The starting design was a nanobody set against a largely helical face of its target, a DUF721 domain-containing protein from candidate-phyla bacteria.

Target sequence: MKHFSELISKFLQKQGLNKEAYASLILEKTRIILSDHFGDEVFQFCTVKKYQNKKVFISTTSSSWKQTLHSHSSSFLLLIQSEFPKEKIKEIIVH

Starting nanobody: QVQLVESGGGLVQAGGSLRLSCAASGRTSSINSMGWFRQAPGKERDIVAAINRKTGRTYYADSVKGRFTISRDNAKNTVYLQMNSLKPEDTAVYYCNAYFRPPGSGLVGESWGQGTQVTVSS

This is the structural model for those sequences.
Amino acid sequence: MKHFSELISKFLQKQGLNKEAYASLILEKTRIILSDHFGDEVFQFCTVKKYQNKKVFISTTSSSWKQTLHSHSSSFLLLIQSEFPKEKIKEIIVH
Amino acid sequence: QVQLVESGGGLVQAGGSLRLSCAASGRTSSINSMGWFRQAPGKERDIVAAINRKTGRTYYADSVKGRFTISRDNAKNTVYLQMNSLKPEDTAVYYCNAYFRPPGSGLVGESWGQGTQVTVSS
Repeated sequence: MKHFSELISKFLQKQGLNKEAYASLILEKTRIILSDHFGDEVFQFCTVKKYQNKKVFISTTSSSWKQTLHSHSSSFLLLIQSEFPKEKIKEIIVH
Repeated sequence: QVQLVESGGGLVQAGGSLRLSCAASGRTSSINSMGWFRQAPGKERDIVAAINRKTGRTYYADSVKGRFTISRDNAKNTVYLQMNSLKPEDTAVYYCNAYFRPPGSGLVGESWGQGTQVTVSS
């Protein structure tokens, strides 16, 4: 008979792996949406970095791309949210 | 550089259908994608559907899946939104949107139409 603590450890490990896989899925869908709507050239200047605390982080060294992502962020965020309606993604952070 | 004109809005009874059209003009070969957003009175603008021009990949809000279909006619530079099984909560101004690439730039531009009213009565 397995100890209750062992069952809880397996459950928490599985939930941690599920969280990482889900975050990776969100990031991959974000890249697809960027490609579909902004074109693949965005990836020469921008990197989809991480998903943390309901926020998608995109980095760029290009001031032009930083302004462009900021200017279109509201419509672009709605596209991402439509793919993950239950996740309640809050915003896109561009640094 | 891309202009969008919506048409096809109107008044319809619940359960009915409408088809919206959005015609693009100008530098239409630079369009990456087109889509539909809507804004109900007192609410923020929300996505309805979008379509990639090249691949035809589609995006839908969860609230419209199975009822609305976005499609395109690249020869006419037009996208359509077929709206079936309409509900009063679908009442809104519907806006066409396009992302496009301006000439000589690695950046992206965005255009919006003027909007077309859809009213669904019970």

All structures and binding outcomes described here were predicted by computer, and none was measured. Residues are numbered sequentially along each chain, not by an antibody scheme.

CDR1 met target His37, while CDR2 gathered around target Asp36. CDR3 lay across target Phe38, Trp65 and His72, and the nanobody's framework rested on target Ser75, Leu78 and Leu79. This design served as the current lead until a variant outranked it.

The first step, T55P, replaced a CDR2 threonine that had no lasting contact with the target. Predicted binding was greatly reduced, and the variant could not be placed reliably. Proline restricts the backbone and removes an amide hydrogen, so it may have distorted the loop that faced target Asp36.

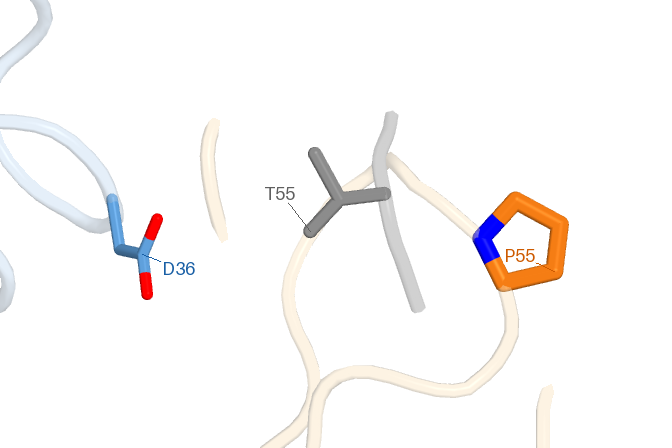
T55P overlaid on the earlier pose near target Asp36, with the old side chain gray, the new one orange and target residues blue. Each close-up shows one of several predicted models, with close polar atoms joined by dashes; the text goes by what most predictions agree on, which may be fewer bonds.

N32T altered a CDR1 asparagine that lay against target His37 and hydrogen-bonded to its backbone. The variant ranked far worse, with no dependable pose. Threonine is also polar, but its hydroxyl probably lacked the reach of the amide.

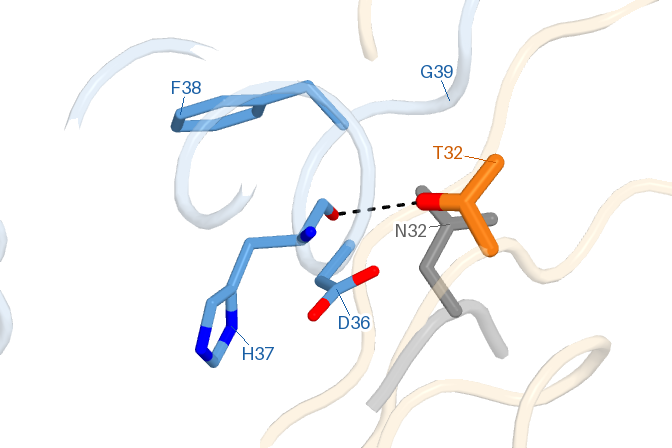
N32T beside target Asp36, His37, Phe38 and Gly39.

In CDR2, R57K exchanged an arginine that touched target Ile32 and formed a salt bridge with Asp36. The modelled interaction became much weaker and its geometry uncertain. Because lysine kept the charge, the broad, flat guanidinium group of arginine seemed to matter in itself.

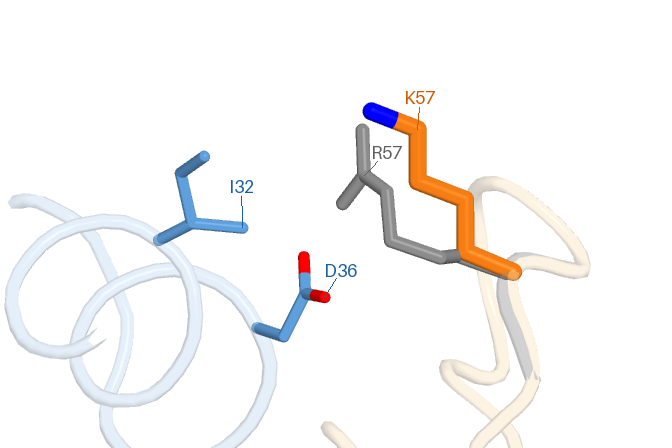
R57K overlaid on the earlier pose, with target Ile32 and Asp36.

Y59N+E110P changed two loops. Tyr59 in CDR2 had contacted target Ile33, His37 and Glu83 and hydrogen-bonded to Asp36, while Glu110 in CDR3 had hydrogen-bonded to target His72 and Ser75. The pair was predicted to weaken binding sharply, and no clear pose emerged. The missing ring, the missing carboxylate or a constrained backbone could each have been responsible.

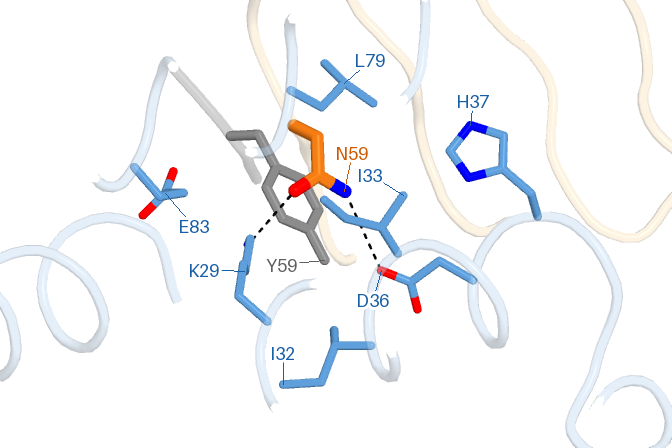
Y59N among target Lys29, Ile32, Ile33, Asp36, His37, Leu79 and Glu83.

E110D shortened the same glutamate, the partner of target His72 and Ser75, by one carbon. Predicted binding was essentially unchanged, and the current lead was kept. Asp110 lost the hydrogen bonds and only grazed His72, while contacts were traded elsewhere, with binder Ala50 now meeting target His37. The retained charge or these new contacts may have compensated.

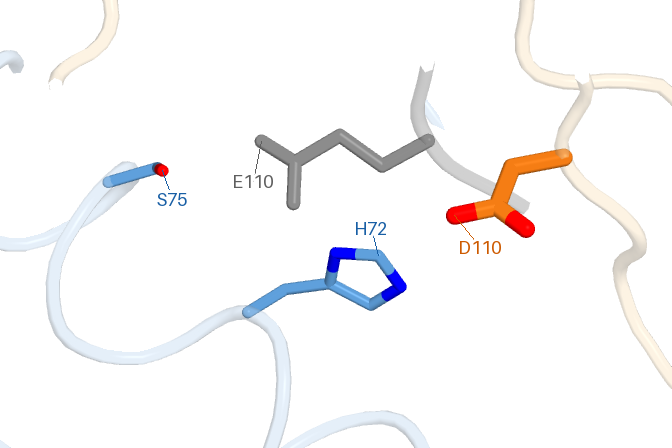
E110D with target His72 and Ser75.

R101E reversed the charge of a CDR3 arginine that formed a salt bridge with target Glu41. This design ranked worse. Glu101 merely brushed target Phe38 and Gly39, although binder Val108 gained a contact with target Thr68. Replacing an attractive ion pair with like charges was the likely cost.

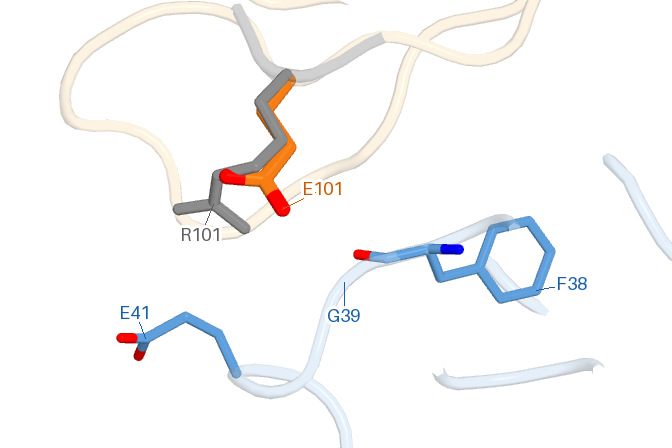
R101E near target Phe38, Gly39 and Glu41.

Y99E replaced a CDR3 tyrosine that nestled among target His37, Phe38 and His72 and hydrogen-bonded to Ser75. Predicted binding fell steeply, leaving no trustworthy pose. A short, acidic side chain presumably covered these rings poorly and was costly to remove from water.

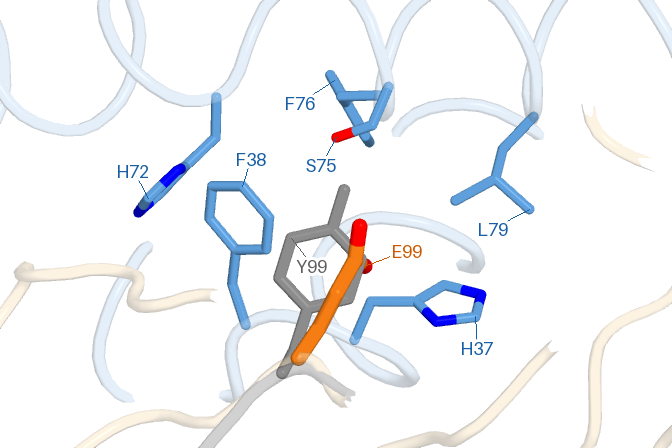
Y99E overlaid on the earlier pose, with target His37, Phe38, His72, Ser75, Phe76 and Leu79.

The next step was K54D+V108P. Lys54 in CDR2 had no regular partner, whereas Val108 in CDR3 touched target Phe38 and Trp65 and made a backbone hydrogen bond to His72. The modelled interaction became much stronger, and this variant became the current lead. Pro108 sat against target Ser64, Trp65 and Thr68, and Asp54 still had no stable contact. CDR1 gained hydrogen bonds to the target backbone from Ser35 to His37, though binder Asn52 lost one to target Asp36. Proline may have held CDR3 in a favorable shape, but neither substitution was tested alone.

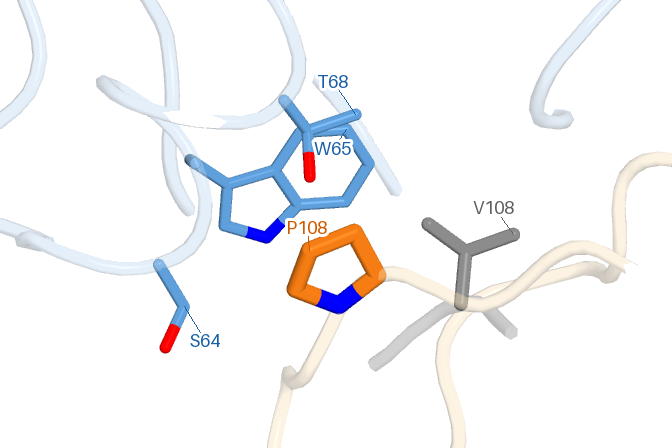
V108P with target Ser64, Trp65 and Thr68, the old binder overlaid on the new pose.

On this background, E110T replaced the glutamate that still leaned on target His72 and hydrogen-bonded to it. The result ranked far worse. Thr110 made no persistent contact, the nanobody shifted, and binder Asn52 lost its packing against target Asp36. Since aspartate had been tolerated in the starting design, either the loss of negative charge or the branching of threonine was a plausible cause.

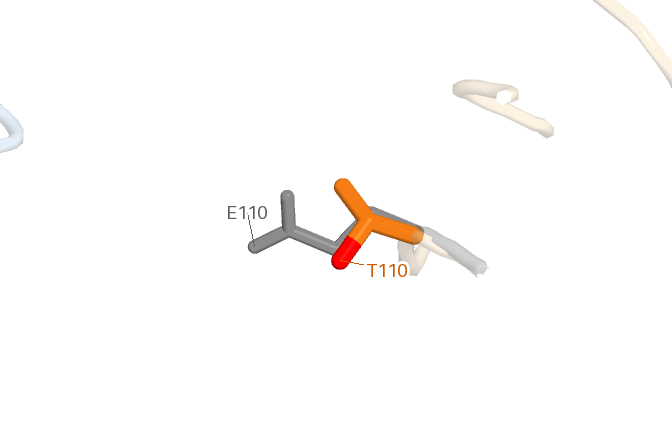
E110T, the old binder overlaid on the new pose, with no target residue near enough to draw.

Y59K put lysine in place of the tyrosine that now spanned target Ile33, Asp36, His37 and Leu79 and hydrogen-bonded to Asp36. Predicted binding was reduced. Lys59 formed a salt bridge with Asp36 and still reached Leu79, but it left Ile33 and His37, and binder Ala50 and Asn52 also lost packing. An ion pair apparently could not make up for the ring's broad coverage.

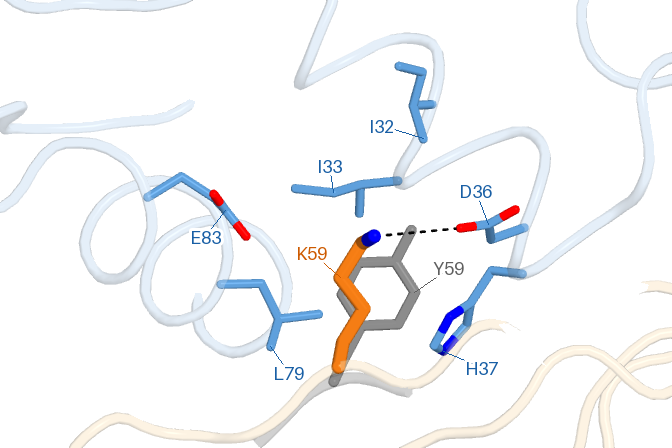
Y59K among target Ile32, Ile33, Asp36, His37, Leu79 and Glu83.

T55S+Y99R combined a change at Thr55, which only skimmed target Asp36, with one at Tyr99, which lay against target His37, Phe38 and His72 and now hydrogen-bonded to His72. The variant ranked about level with the current lead and was not carried forward. Ser55 had no steady partner, while Arg99 kept the contacts with His37 and Phe38, retained the hydrogen bond and reached target Phe76. Unlike glutamate, a long side chain with a flat, hydrogen-donating end seemed able to stand in for tyrosine.

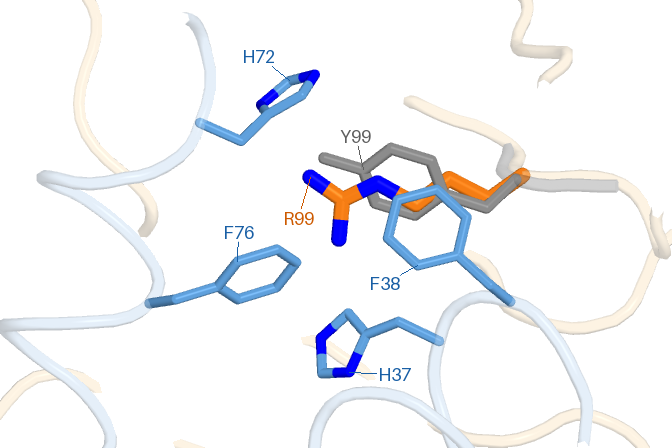
Y99R with target His37, Phe38, His72 and Phe76.

R57N+P108F replaced both the arginine paired with target Asp36 and the proline seated on target Ser64, Trp65 and Thr68. Together they were predicted to weaken binding severely, and the complex had no reliable arrangement. Asparagine could not form the salt bridge, and phenylalanine may have crowded the site or loosened the loop, but these effects could not be separated.

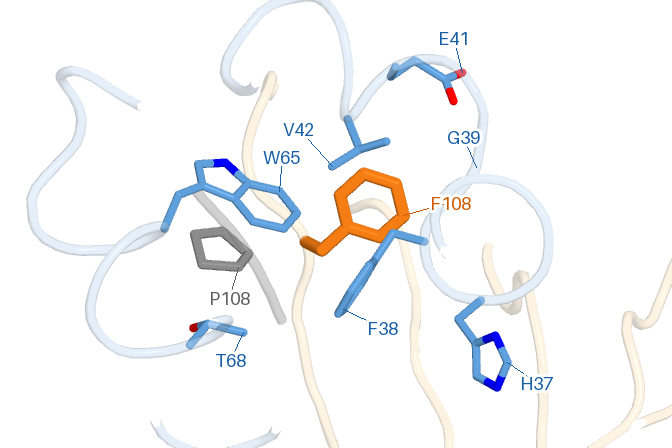
P108F overlaid on the earlier pose, with target His37, Phe38, Gly39, Glu41, Val42, Trp65 and Thr68.

F100W+P108A changed that proline again, along with a CDR3 phenylalanine in faint contact with target Phe38. The modelled interaction grew far weaker. Trp100 found no lasting partner, Ala108 touched target Phe38 and Trp65, and binder Asn32 and Ala50 lost their respective contacts with target Ser35 and His37. Loss of proline's rigidity would fit this step and the previous one, although the bulkier tryptophan could also have contributed.

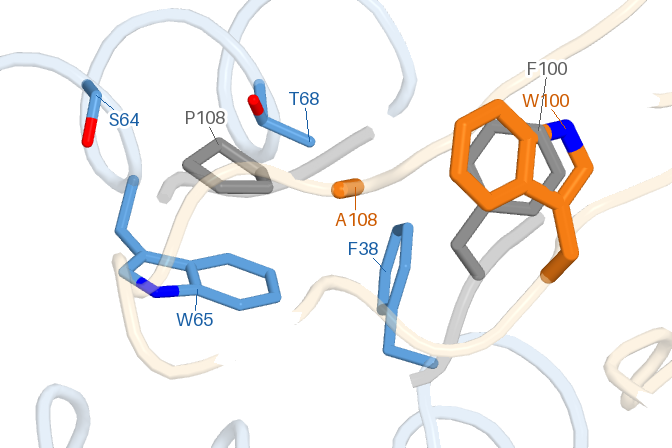
F100W+P108A with target Phe38, Ser64, Trp65 and Thr68.

G106L added a side chain to a CDR3 glycine whose backbone hydrogen-bonded to target Trp65. Predicted binding improved, and the substitution joined K54D+V108P in the current lead. Leu106 gave up that bond and settled against target Phe45. Binder Asn52 regained its hydrogen bond to target Asp36, while CDR1 lost the ones it had acquired earlier. Covering an aromatic ring with a nonpolar side chain probably outweighed the losses.

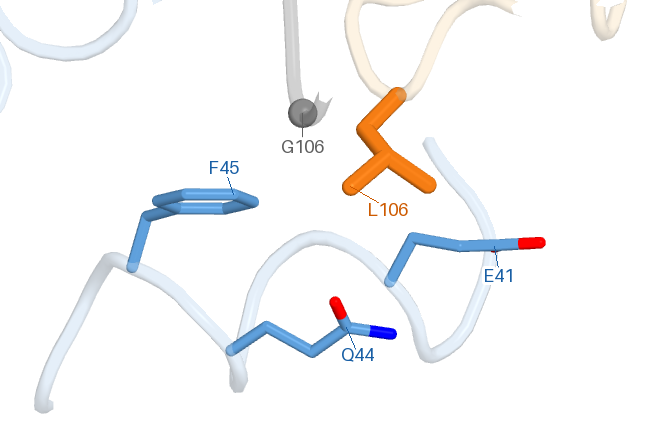
G106L beside target Glu41, Gln44 and Phe45.

At the adjacent position, L107T replaced a leucine that rested on target Ser64 and Trp65. The variant ranked worse. Thr107 made only glancing contact with these residues and Thr68, and binder Asn52 again lost a hydrogen bond to target Asp36. The smaller, more polar side chain likely covered the tryptophan less well.

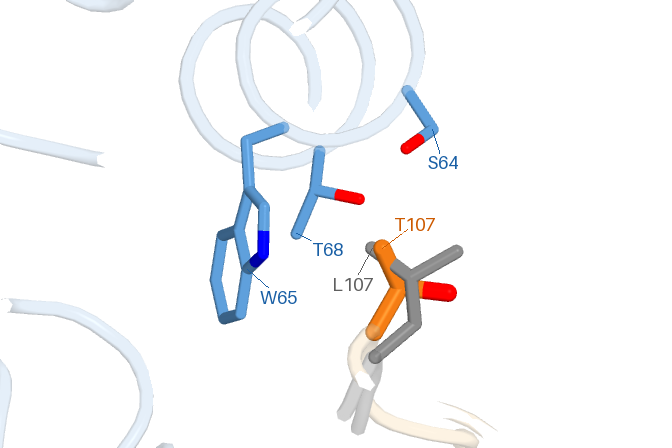
L107T with target Ser64, Trp65 and Thr68.

Y59S kept a hydroxyl but removed the ring that lay across target Ile33, Asp36, His37 and Leu79. It was predicted to weaken binding. Ser59 touched only Leu79 and made no hydrogen bond to Asp36, though binder Lys65 gained a salt bridge with target Glu83. As with lysine at this position, the missing aromatic surface was the probable explanation.

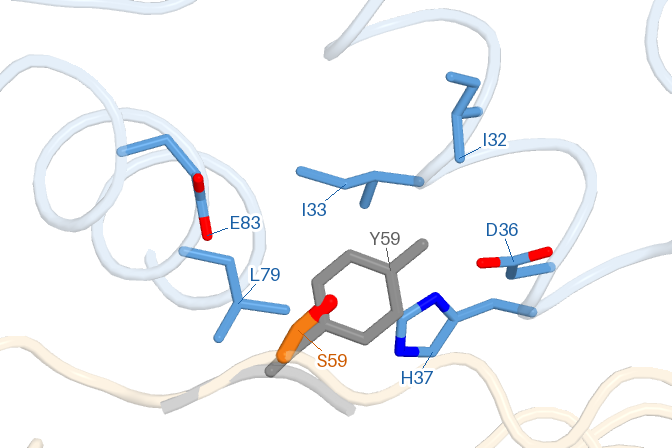
Y59S among target Ile32, Ile33, Asp36, His37, Leu79 and Glu83.

The best design overall carried K54D+G106L+V108P. It ranked far better than the start and had a confidently predicted interface.

Final nanobody: QVQLVESGGGLVQAGGSLRLSCAASGRTSSINSMGWFRQAPGKERDIVAAINRDTGRTYYADSVKGRFTISRDNAKNTVYLQMNSLKPEDTAVYYCNAYFRPPGSLLPGESWGQGTQVTVSS

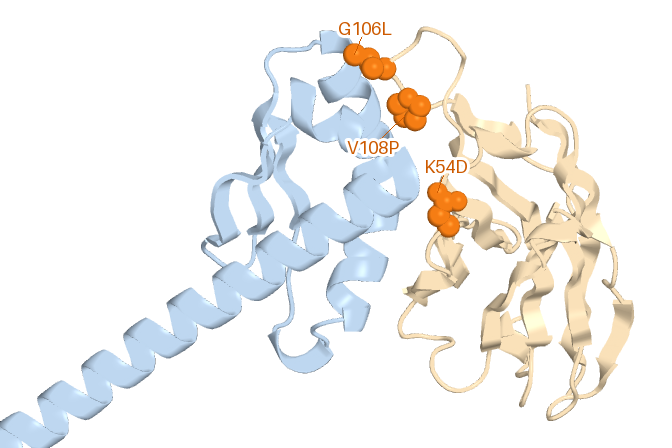
The final complex, with the target pale blue, the binder pale orange and the side chains changed by K54D+G106L+V108P as orange spheres.

Against this target, the predictions favored a binder that surrounds target Asp36 and His37 with closely fitted side chains: asparagine at binder position 32 for a hydrogen bond to the target backbone, arginine at 57 for the salt bridge, and tyrosine at 59 for both packing and hydrogen bonding. In CDR3 they favored a nonpolar stretch, with Leu106 on target Phe45 and Leu107 and Pro108 on target Trp65, bearing in mind that proline arrived together with Asp54. Binder position 99 suited tyrosine and apparently arginine, position 101 a positive charge opposite target Glu41, and position 110 an acidic residue near target His72. Framework contacts along target Ser75 to Ser82 completed the interface but were not tested by substitution.

The predictions disfavored proline at binder position 55, glutamate at 99 or 101, threonine at 32, 107 or 110, and loss of the ring at 59, as well as both combinations that removed Pro108. Even lysine at 57 fared poorly, suggesting that this surface calls for a match in shape as well as in charge.